User: The target is cell division protein ZapA from an unclassified Prevotella.

Target sequence: MRKLFKNKEKKHLKIHIYEWDIDVYVPENEEQRYIKAAENVSQKIEAYMDIYVRQQYVPQKSYMEILLMTLLDIAVTSTEKERVLGFNKFWRRINNIIKNK

Starting nanobody, numbered sequentially along the chain: QVQLVESGGGLVQAGGSLRLSCAASGRTSSTKTMGWFRQAQGKEREFVATIRWRSGSTYYTNSVKGRFTISRDDATNTVYLQMNSLKPEDTAIYYCAATSRYIPIFSKDPSKYAYWGQGTQVTVSS

Backbone model:
């Protein structure tokens, strides 16, 4: 009985995204979803960062630009999932970039 | 929770070579990045090299590029630093460091690393 009412509460969660920590309030029972999403975002940021270091664009590429590229990647992936009902083609392109130094 | 033990330091003539090892134990599965730092007497600890555990990507401080090679052995949780063409200015205590956090590969900031070894002395004589 009491657990049905608790499902509407929001909980404070400290989320680690790349080298940063942020404080968010998430629905109860959603903590693991947010933690997994943060890990996915962090891995994408790392992949972009390492590519630009290998190609010697860093420090010429700003942190902000790399973060915006990651945000764009995620947005494209979400749109494709909603409209096409298929595999994440953007994720496959990122893997190809990492492999093709 | 992660223990790091360096070995392989010693006394070597200028132009010589040494290979440092850093064995990691404990909760090592979360380790994302390992690196080497060094501290000469009277100086601050300085960055030498970094390796990404997952990708194998590496980064080096300019003064060691072409002379030092960082590598890893996944099976033994060990990171190596092959040091060739050693110079007297390479004389320092060499520290292995690790972190489970994401950091930029070009970061030279020791405060980003949570785990440290006790260090191994490298002395390069003229």
């Amino acid at each position: 009985m009491r657990k049905l009412f608790k499902n509407k509460e929001k909980k404070h969660l400290k989320i680690h995204i790349y080298e940063w920590d942020i404080d968010v309030y998430v629905p109860e029972n959603e903590e693991q979803r947010y933690i997994k999403a943060a890990e996915n975002v962090s891995q994408k940021i790392e992949a972009y960062m390492d590519i630009y270091v290998r190609q010697q664009y860093v420090p010429q590429k700003s942190y902000m630009e790399i973060l915006l590229m990651t945000l764009l990647d995620i947005a494209v992936t979400s749109t494709e999932k909603e409209r096409v009902l298929g595999f994440n083609k953007f994720w496959r392109r990122i893997n190809n970039i990492i492999k093709n130094k | 929770q992660v223990q790091l033990v360096e070995s392989g330091g010693g006394l070597v003539q200028a132009g010589g070579s040494l290979r440092l090892s850093c064995a990691a134990s404990g909760r090592t599965s979360s380790t994302k990045t390992m690196g080497w730092f060094r501290q000469a007497q009277g100086k601050e600890r300085e960055f030498v090299a970094t390796i990404r555990w997952r990708s194998g990507s590496t980064y080096y401080t300019n003064s060691v590029k072409g002379r030092f090679t960082i590598s890893r052995d996944d099976a033994t949780n060990t990171v190596y630093l092959q040091m060739n063409s050693l110079k007297p200015e390479d004389t320092a205590i060499y520290y292995c460091a690790a972190t489970s956090r994401y950091i930029p590969i070009f970061s030279k900031d020791p405060s980003k690393y949570a785990y440290w070894g006790q260090g191994t002395q490298v002395t390069v004589s003229s």

All structures and effects here come from computation, with nothing measured by experiment.

What happens on changing the nanobody's threonine 58 to tyrosine and tyrosine 59 to tryptophan?

Reply: The predicted effect is strongly positive, and this mutant becomes the working design. In CDR2, Tyr59 rests only against target Val53, whereas Trp59 also covers Arg54, Gln55 and Gln60. Tyr58 grazes target Gln56, where threonine has no steady contact. Elsewhere, binder Phe106 reaches target Tyr63, and binder Arg101 loses its salt bridge to Asp21. The broader tryptophan ring plausibly suits this target loop, though neither replacement can be credited alone.

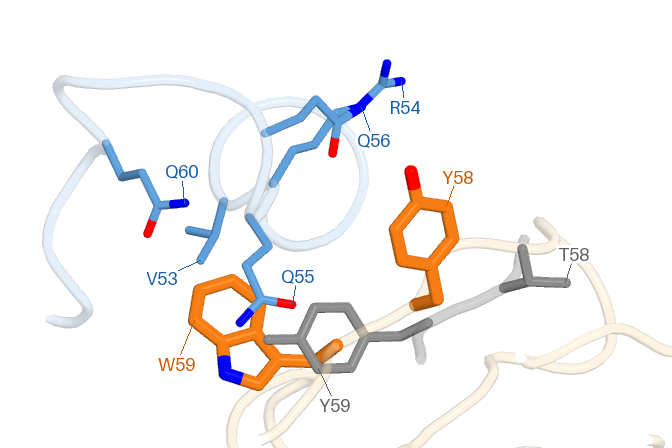
Threonine 58 to tyrosine and tyrosine 59 to tryptophan, with old side chains gray, new ones orange, and target Val53, Arg54, Gln55, Gln56 and Gln60 blue. In every panel, a dashed line is a polar contact in that particular model; the description keeps to bonds found in a majority of the models.

User: What about serine 55 to histidine with phenylalanine 106 to aspartate?

Reply: Their predicted effect is strongly negative, and no reliable binding arrangement emerges. In the working design, Ser55 in CDR2 hydrogen-bonds to target Asp50, while Phe106 in CDR3 lies against target Met49, Val53 and Tyr63. Burying a charge in that hydrophobic patch is probably costly, but the pair does not separate the causes.

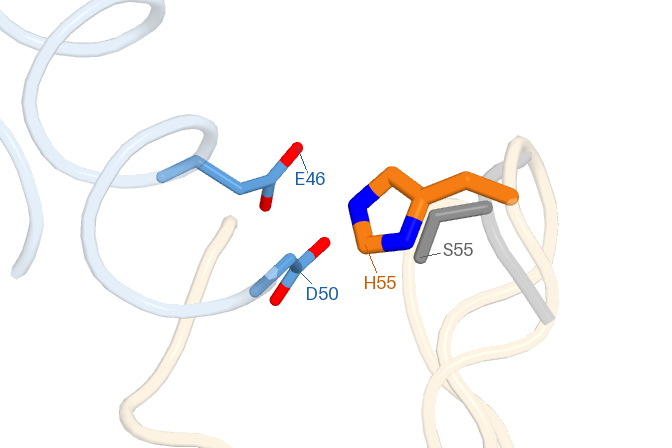
Serine 55 to histidine, overlaid on the earlier pose, near target Glu46 and Asp50.

User: And serine 55 to histidine alone?

Reply: Here the predicted effect is negative. His55 keeps both the hydrogen bond and the packing with target Asp50. Binder Arg52 loses packing against Glu46 and Ser57 against Asp50, although Arg52 and Lys65 find other contacts. The bulkier ring may disturb its neighbors. This milder setback suggests that Asp106 adds much of the previous mutant's damage.

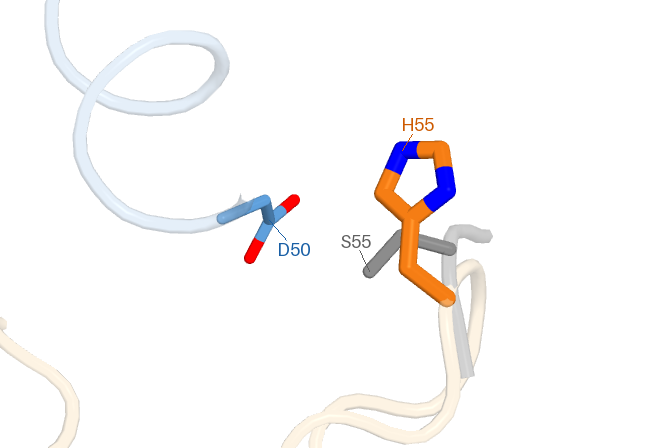
Serine 55 to histidine beside target Asp50.

User: How do tryptophan 59 to leucine and tyrosine 102 to serine fare?

Reply: The predicted effect is strongly negative, and the nanobody cannot be placed with confidence. Besides Trp59, the mutant gives up Tyr102 in CDR3, which lies against target Tyr18, Glu39, Ser42, Gln43 and Glu46 and hydrogen-bonds to Glu39. Two broad rings disappear together, so either loss could be responsible.

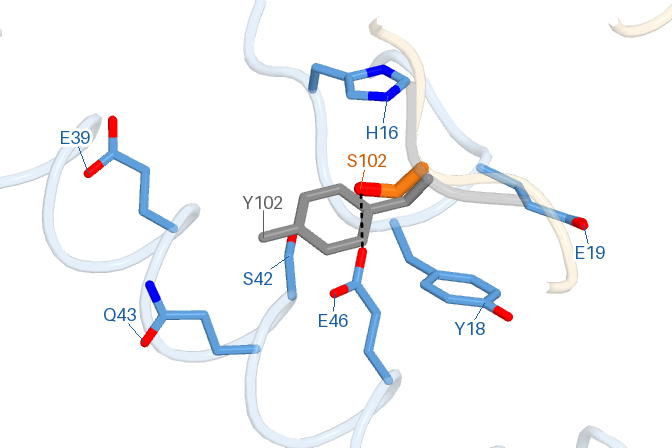
Tyrosine 102 to serine among target residues including Tyr18, Glu39, Ser42, Gln43 and Glu46.

User: What about tyrosine 58 to threonine plus isoleucine 105 to leucine?

Reply: This pair has a large negative predicted effect. Thr58 gives up the light touch on target Gln56, and in CDR3, Leu105 meets target Asp50 instead of Val53, a poorer partner for a hydrocarbon side chain. The binder also loses Ser55's hydrogen bond to Asp50, Trp59's contact with Gln60 and Phe106's with Tyr63. Each replacement's share is unclear.

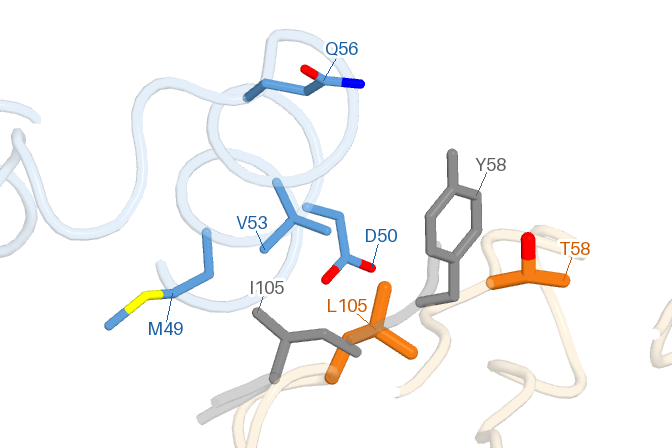
Isoleucine 105 to leucine and tyrosine 58 to threonine, with target Met49, Asp50, Val53 and Gln56.

User: What does phenylalanine 106 to glutamine do?

Reply: Its predicted effect is strongly negative. Gln106 makes no steady contact where the ring touches target Met49, Val53 and Tyr63. The nanobody shifts, with its Arg52 moving toward target Tyr18 and Glu19, and its Arg52, Ser55 and Ser57 losing interactions with Asp50. The hydrophobic ring appears to anchor the whole pose.

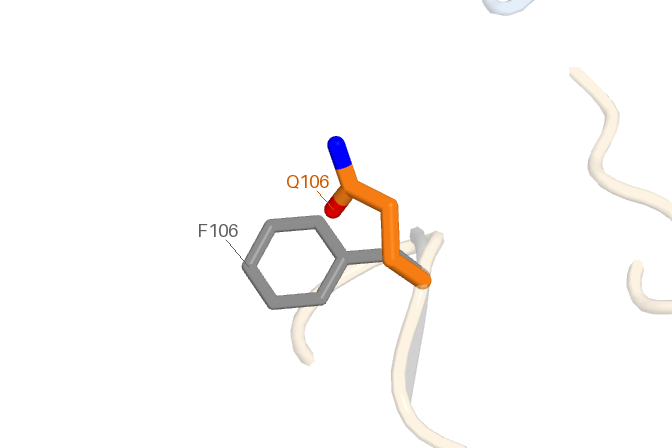
Phenylalanine 106 to glutamine, with the old binder overlaid on the new pose and no target residue near enough to draw.

User: And tyrosine 102 to aspartate?

Reply: The predicted effect is strongly negative, with no dependable pose. Aspartate is too short to reproduce the ring's packing, and it would put a negative charge near target Glu39 and Glu46. Lost surface and repulsion probably both matter.

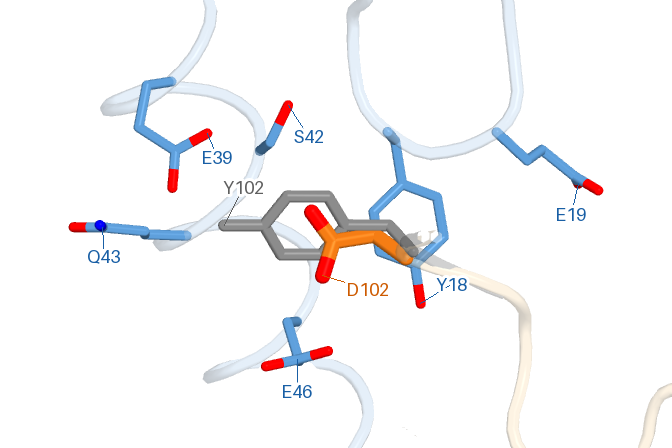
Tyrosine 102 to aspartate, overlaid on the earlier pose, near target Tyr18, Glu39 and Glu46.

User: What about serine 57 to asparagine?

Reply: The predicted effect is positive, so Asn57 joins the working design. Serine at this CDR2 position simply rests against target Asp50. Asparagine keeps that contact and hydrogen-bonds to both Asp50 and the backbone of Val53, while binder Tyr58 gains a hydrogen bond to Gln56. The neutral amide seems long enough to reach both partners.

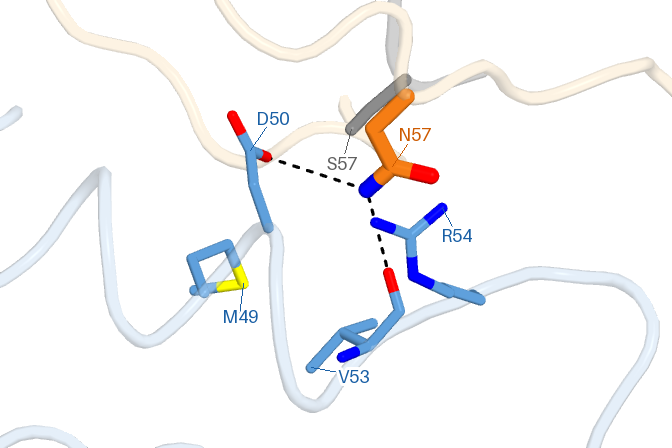
Serine 57 to asparagine with target Met49, Asp50, Val53 and Arg54.

User: And asparagine 57 to glutamate?

Reply: That gives a strongly negative predicted effect and leaves the pose uncertain. Glutamate cannot donate hydrogen bonds as the amide does, and its charge would likely repel target Asp50.

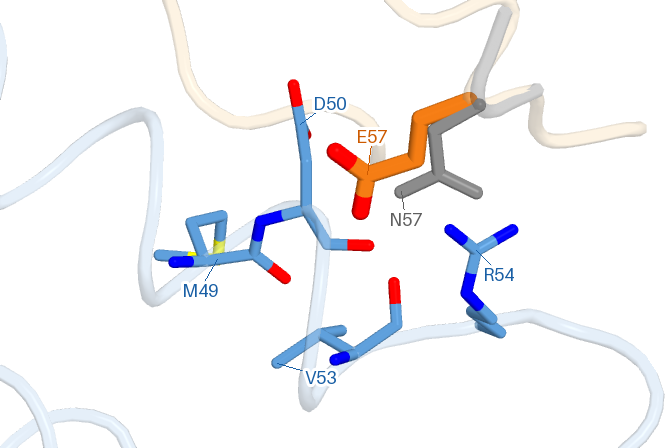
Asparagine 57 to glutamate, overlaid on the earlier pose, near target Asp50, Val53 and Arg54.

User: How about tyrosine 102 to asparagine with proline 104 to alanine?

Reply: The predicted effect is strongly negative, without a trustworthy model of the complex. Pro104 nestles against target Tyr18, Glu19 and Tyr63 and may stiffen CDR3. Alanine offers less surface and rigidity, and asparagine lacks the tyrosine's breadth, but their contributions cannot be separated.

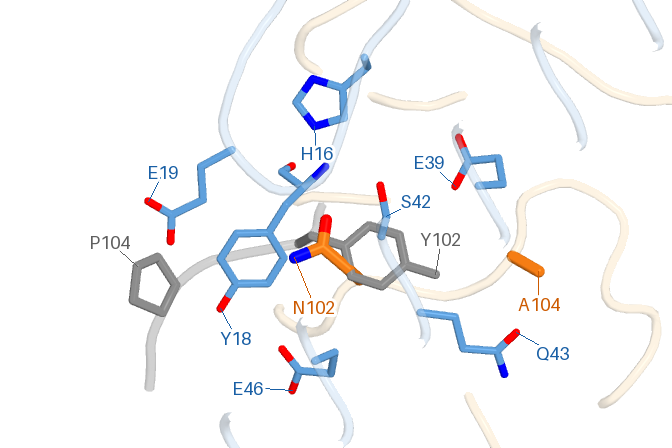
Tyrosine 102 to asparagine and proline 104 to alanine, near target Tyr18, Glu19, Glu39 and Glu46.

User: What comes of tyrosine 58 to aspartate and phenylalanine 106 to methionine?

Reply: Together they have a strongly negative predicted effect. Neither new residue holds a steady contact, so the bond to target Gln56 and the packing against Met49, Val53 and Tyr63 vanish. The nanobody shifts, its Arg52 trading target Asp50 for Glu19, and its Ser55 and Asn57 losing their bonds to Asp50. A flexible hydrophobic chain may be a poor substitute for the ring, though Asp58 could also be responsible.

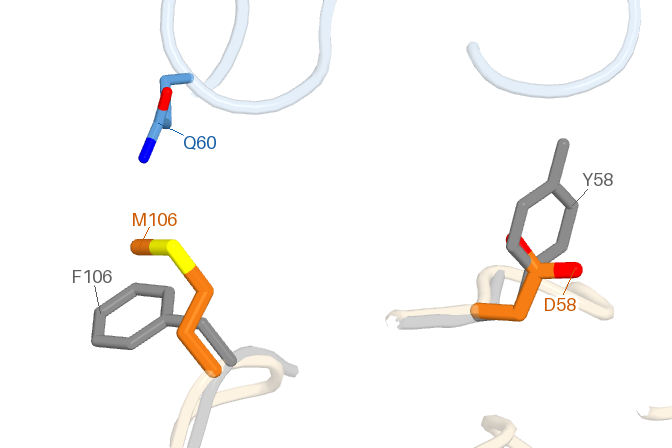
Phenylalanine 106 to methionine and tyrosine 58 to aspartate, with the old binder overlaid on the new pose and target Gln60 drawn.

User: What about arginine 52 to lysine?

Reply: The predicted effect is positive, and Lys52 enters the working design. In CDR2, arginine forms salt bridges with target Glu46 and Asp50, while lysine keeps only the one with Glu46. Binder Asn57 leaves Asp50 to lie against target Arg54, and Tyr58 loses its bond to Gln56. These contacts do not explain the gain.

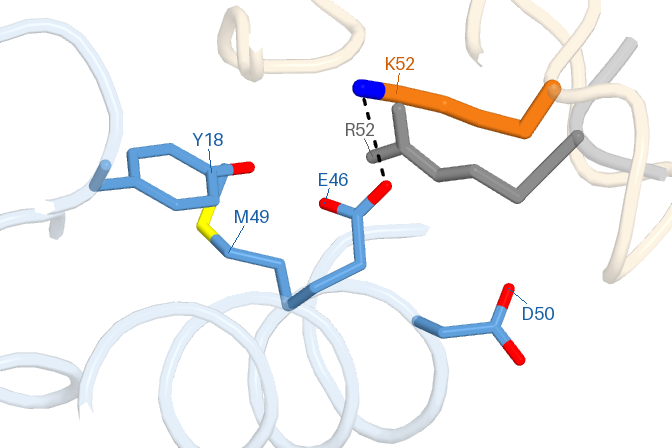
Arginine 52 to lysine with target Tyr18, Glu46, Met49 and Asp50.

User: And asparagine 57 to serine with tryptophan 59 to tyrosine?

Reply: Restoring these starting residues has a large negative predicted effect. Ser57 hydrogen-bonds to target Asp50 instead of the Val53 backbone, and Tyr59 keeps none of the tryptophan's contacts. Binder framework residues Tyr60 and Lys65 also let go of target Gln55. The pair seems to loosen the hold on that loop.

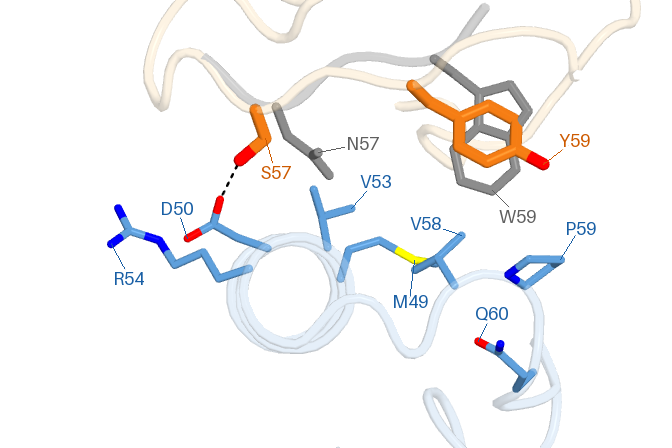
Asparagine 57 to serine and tryptophan 59 to tyrosine, near target Asp50, Val53, Arg54 and Gln60.

User: What does proline 104 to phenylalanine do?

Reply: Its predicted effect is strongly negative. Phe104 still touches target Glu19 and Tyr63, exchanges Tyr18 for Met49, and adds a backbone hydrogen bond to Glu19. However, binder Trp59, Tyr60 and Lys65 all lose target Gln55. Extra bulk or lost rigidity may unsettle the distant contacts.

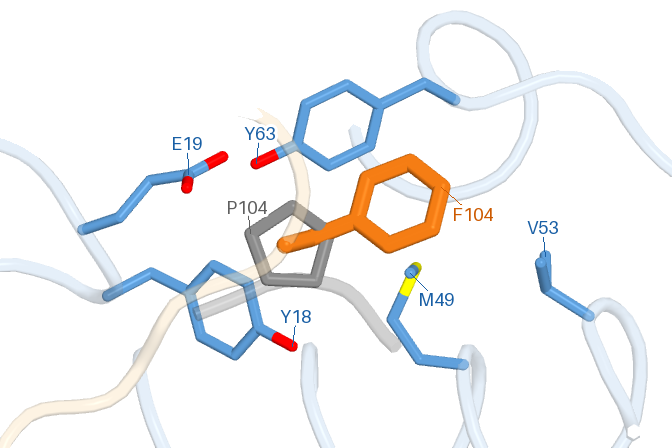
Proline 104 to phenylalanine with target Tyr18, Glu19, Met49, Val53 and Tyr63.

User: And lysine 52 to glycine?

Reply: The predicted effect is strongly negative. The salt bridge to target Glu46 disappears, binder Ser55 loses Asp50, and Trp59 loses Arg54. New binder contacts with target Gln55 and Gln56 apparently do not compensate. A positive side chain likely holds CDR2 against this acidic helix.

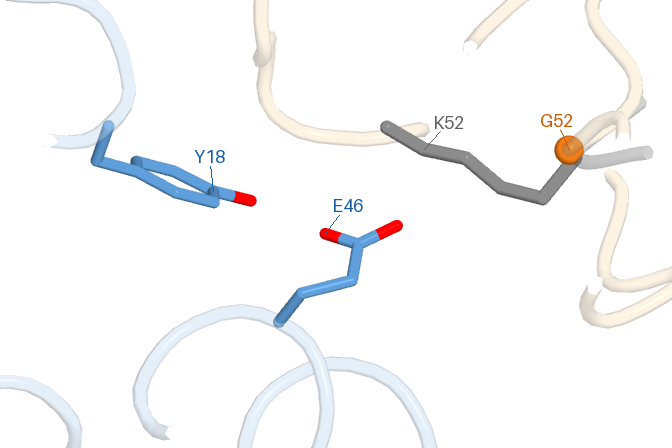
Lysine 52 to glycine beside target Tyr18 and Glu46.

User: What about tryptophan 59 to tyrosine with phenylalanine 106 to tyrosine?

Reply: For this mutant, the predicted effect is negative. Tyr59 touches only target Gln56, and Tyr106 keeps Val53 but loses Met49 and Tyr63. Binder Tyr58 picks up Gln55, while Ser55 loses packing against Asp50. Both positions stay aromatic, which may limit the damage, but either the smaller ring at 59 or the hydroxyl at 106 could be the cause.

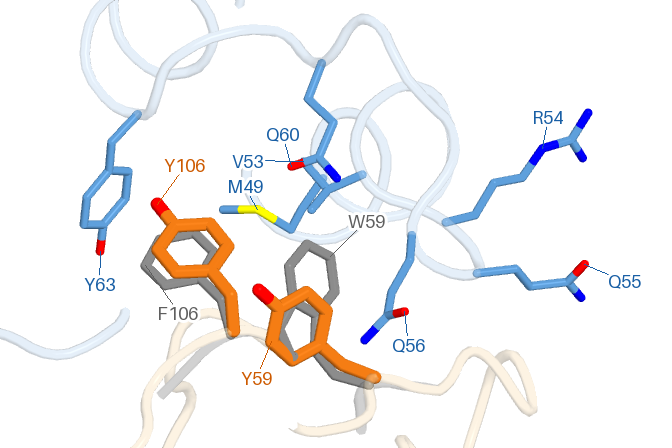
Tryptophan 59 to tyrosine and phenylalanine 106 to tyrosine, with target residues including Met49, Val53, Gln56 and Tyr63.

User: Which design comes out best?

Reply: The working design with Lys52, Asn57, Tyr58 and Trp59. Its predicted effect relative to the start is strongly positive, and its interface is modelled with confidence.

Final sequence: QVQLVESGGGLVQAGGSLRLSCAASGRTSSTKTMGWFRQAQGKEREFVATIKWRSGNYWYTNSVKGRFTISRDDATNTVYLQMNSLKPEDTAIYYCAATSRYIPIFSKDPSKYAYWGQGTQVTVSS

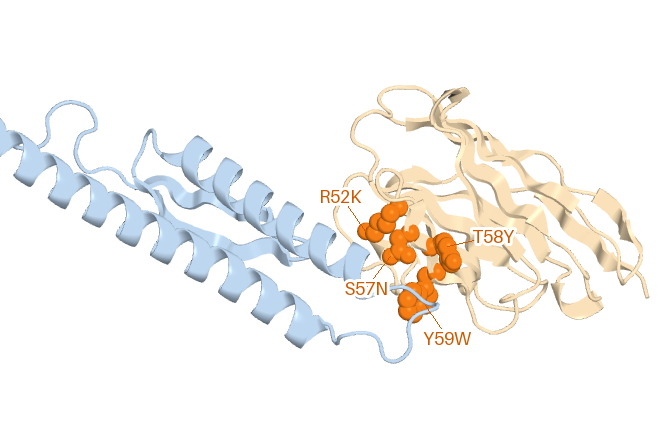
The final complex, with the target pale blue, the binder pale orange, and side chains that differ from the start as orange spheres.

User: What does this target want from a binder?

Reply: In CDR3, the predictions favor Tyr102 spread across target Tyr18, Glu39, Ser42 and Glu46, compact Pro104 against Tyr18, Glu19 and Tyr63, and Phe106 on the hydrophobic patch of Met49, Val53 and Tyr63. Binder Arg101 and Lys112 pair with target Asp21 and Glu19, though neither is varied.

In CDR2, they favor a positive charge at 52 facing target Glu46, preferably lysine, a small hydrogen-bonding residue at 55 beside Asp50, and a neutral amide at 57 reaching the Val53 backbone. Trp59 covers the target loop from Val53 to Gln60, although its benefit is never isolated from that of Tyr58.

They disfavor acidic side chains at binder positions 57 and 102, polar ones at 106, extra bulk at 55 or 104, and removing the side chain at 52.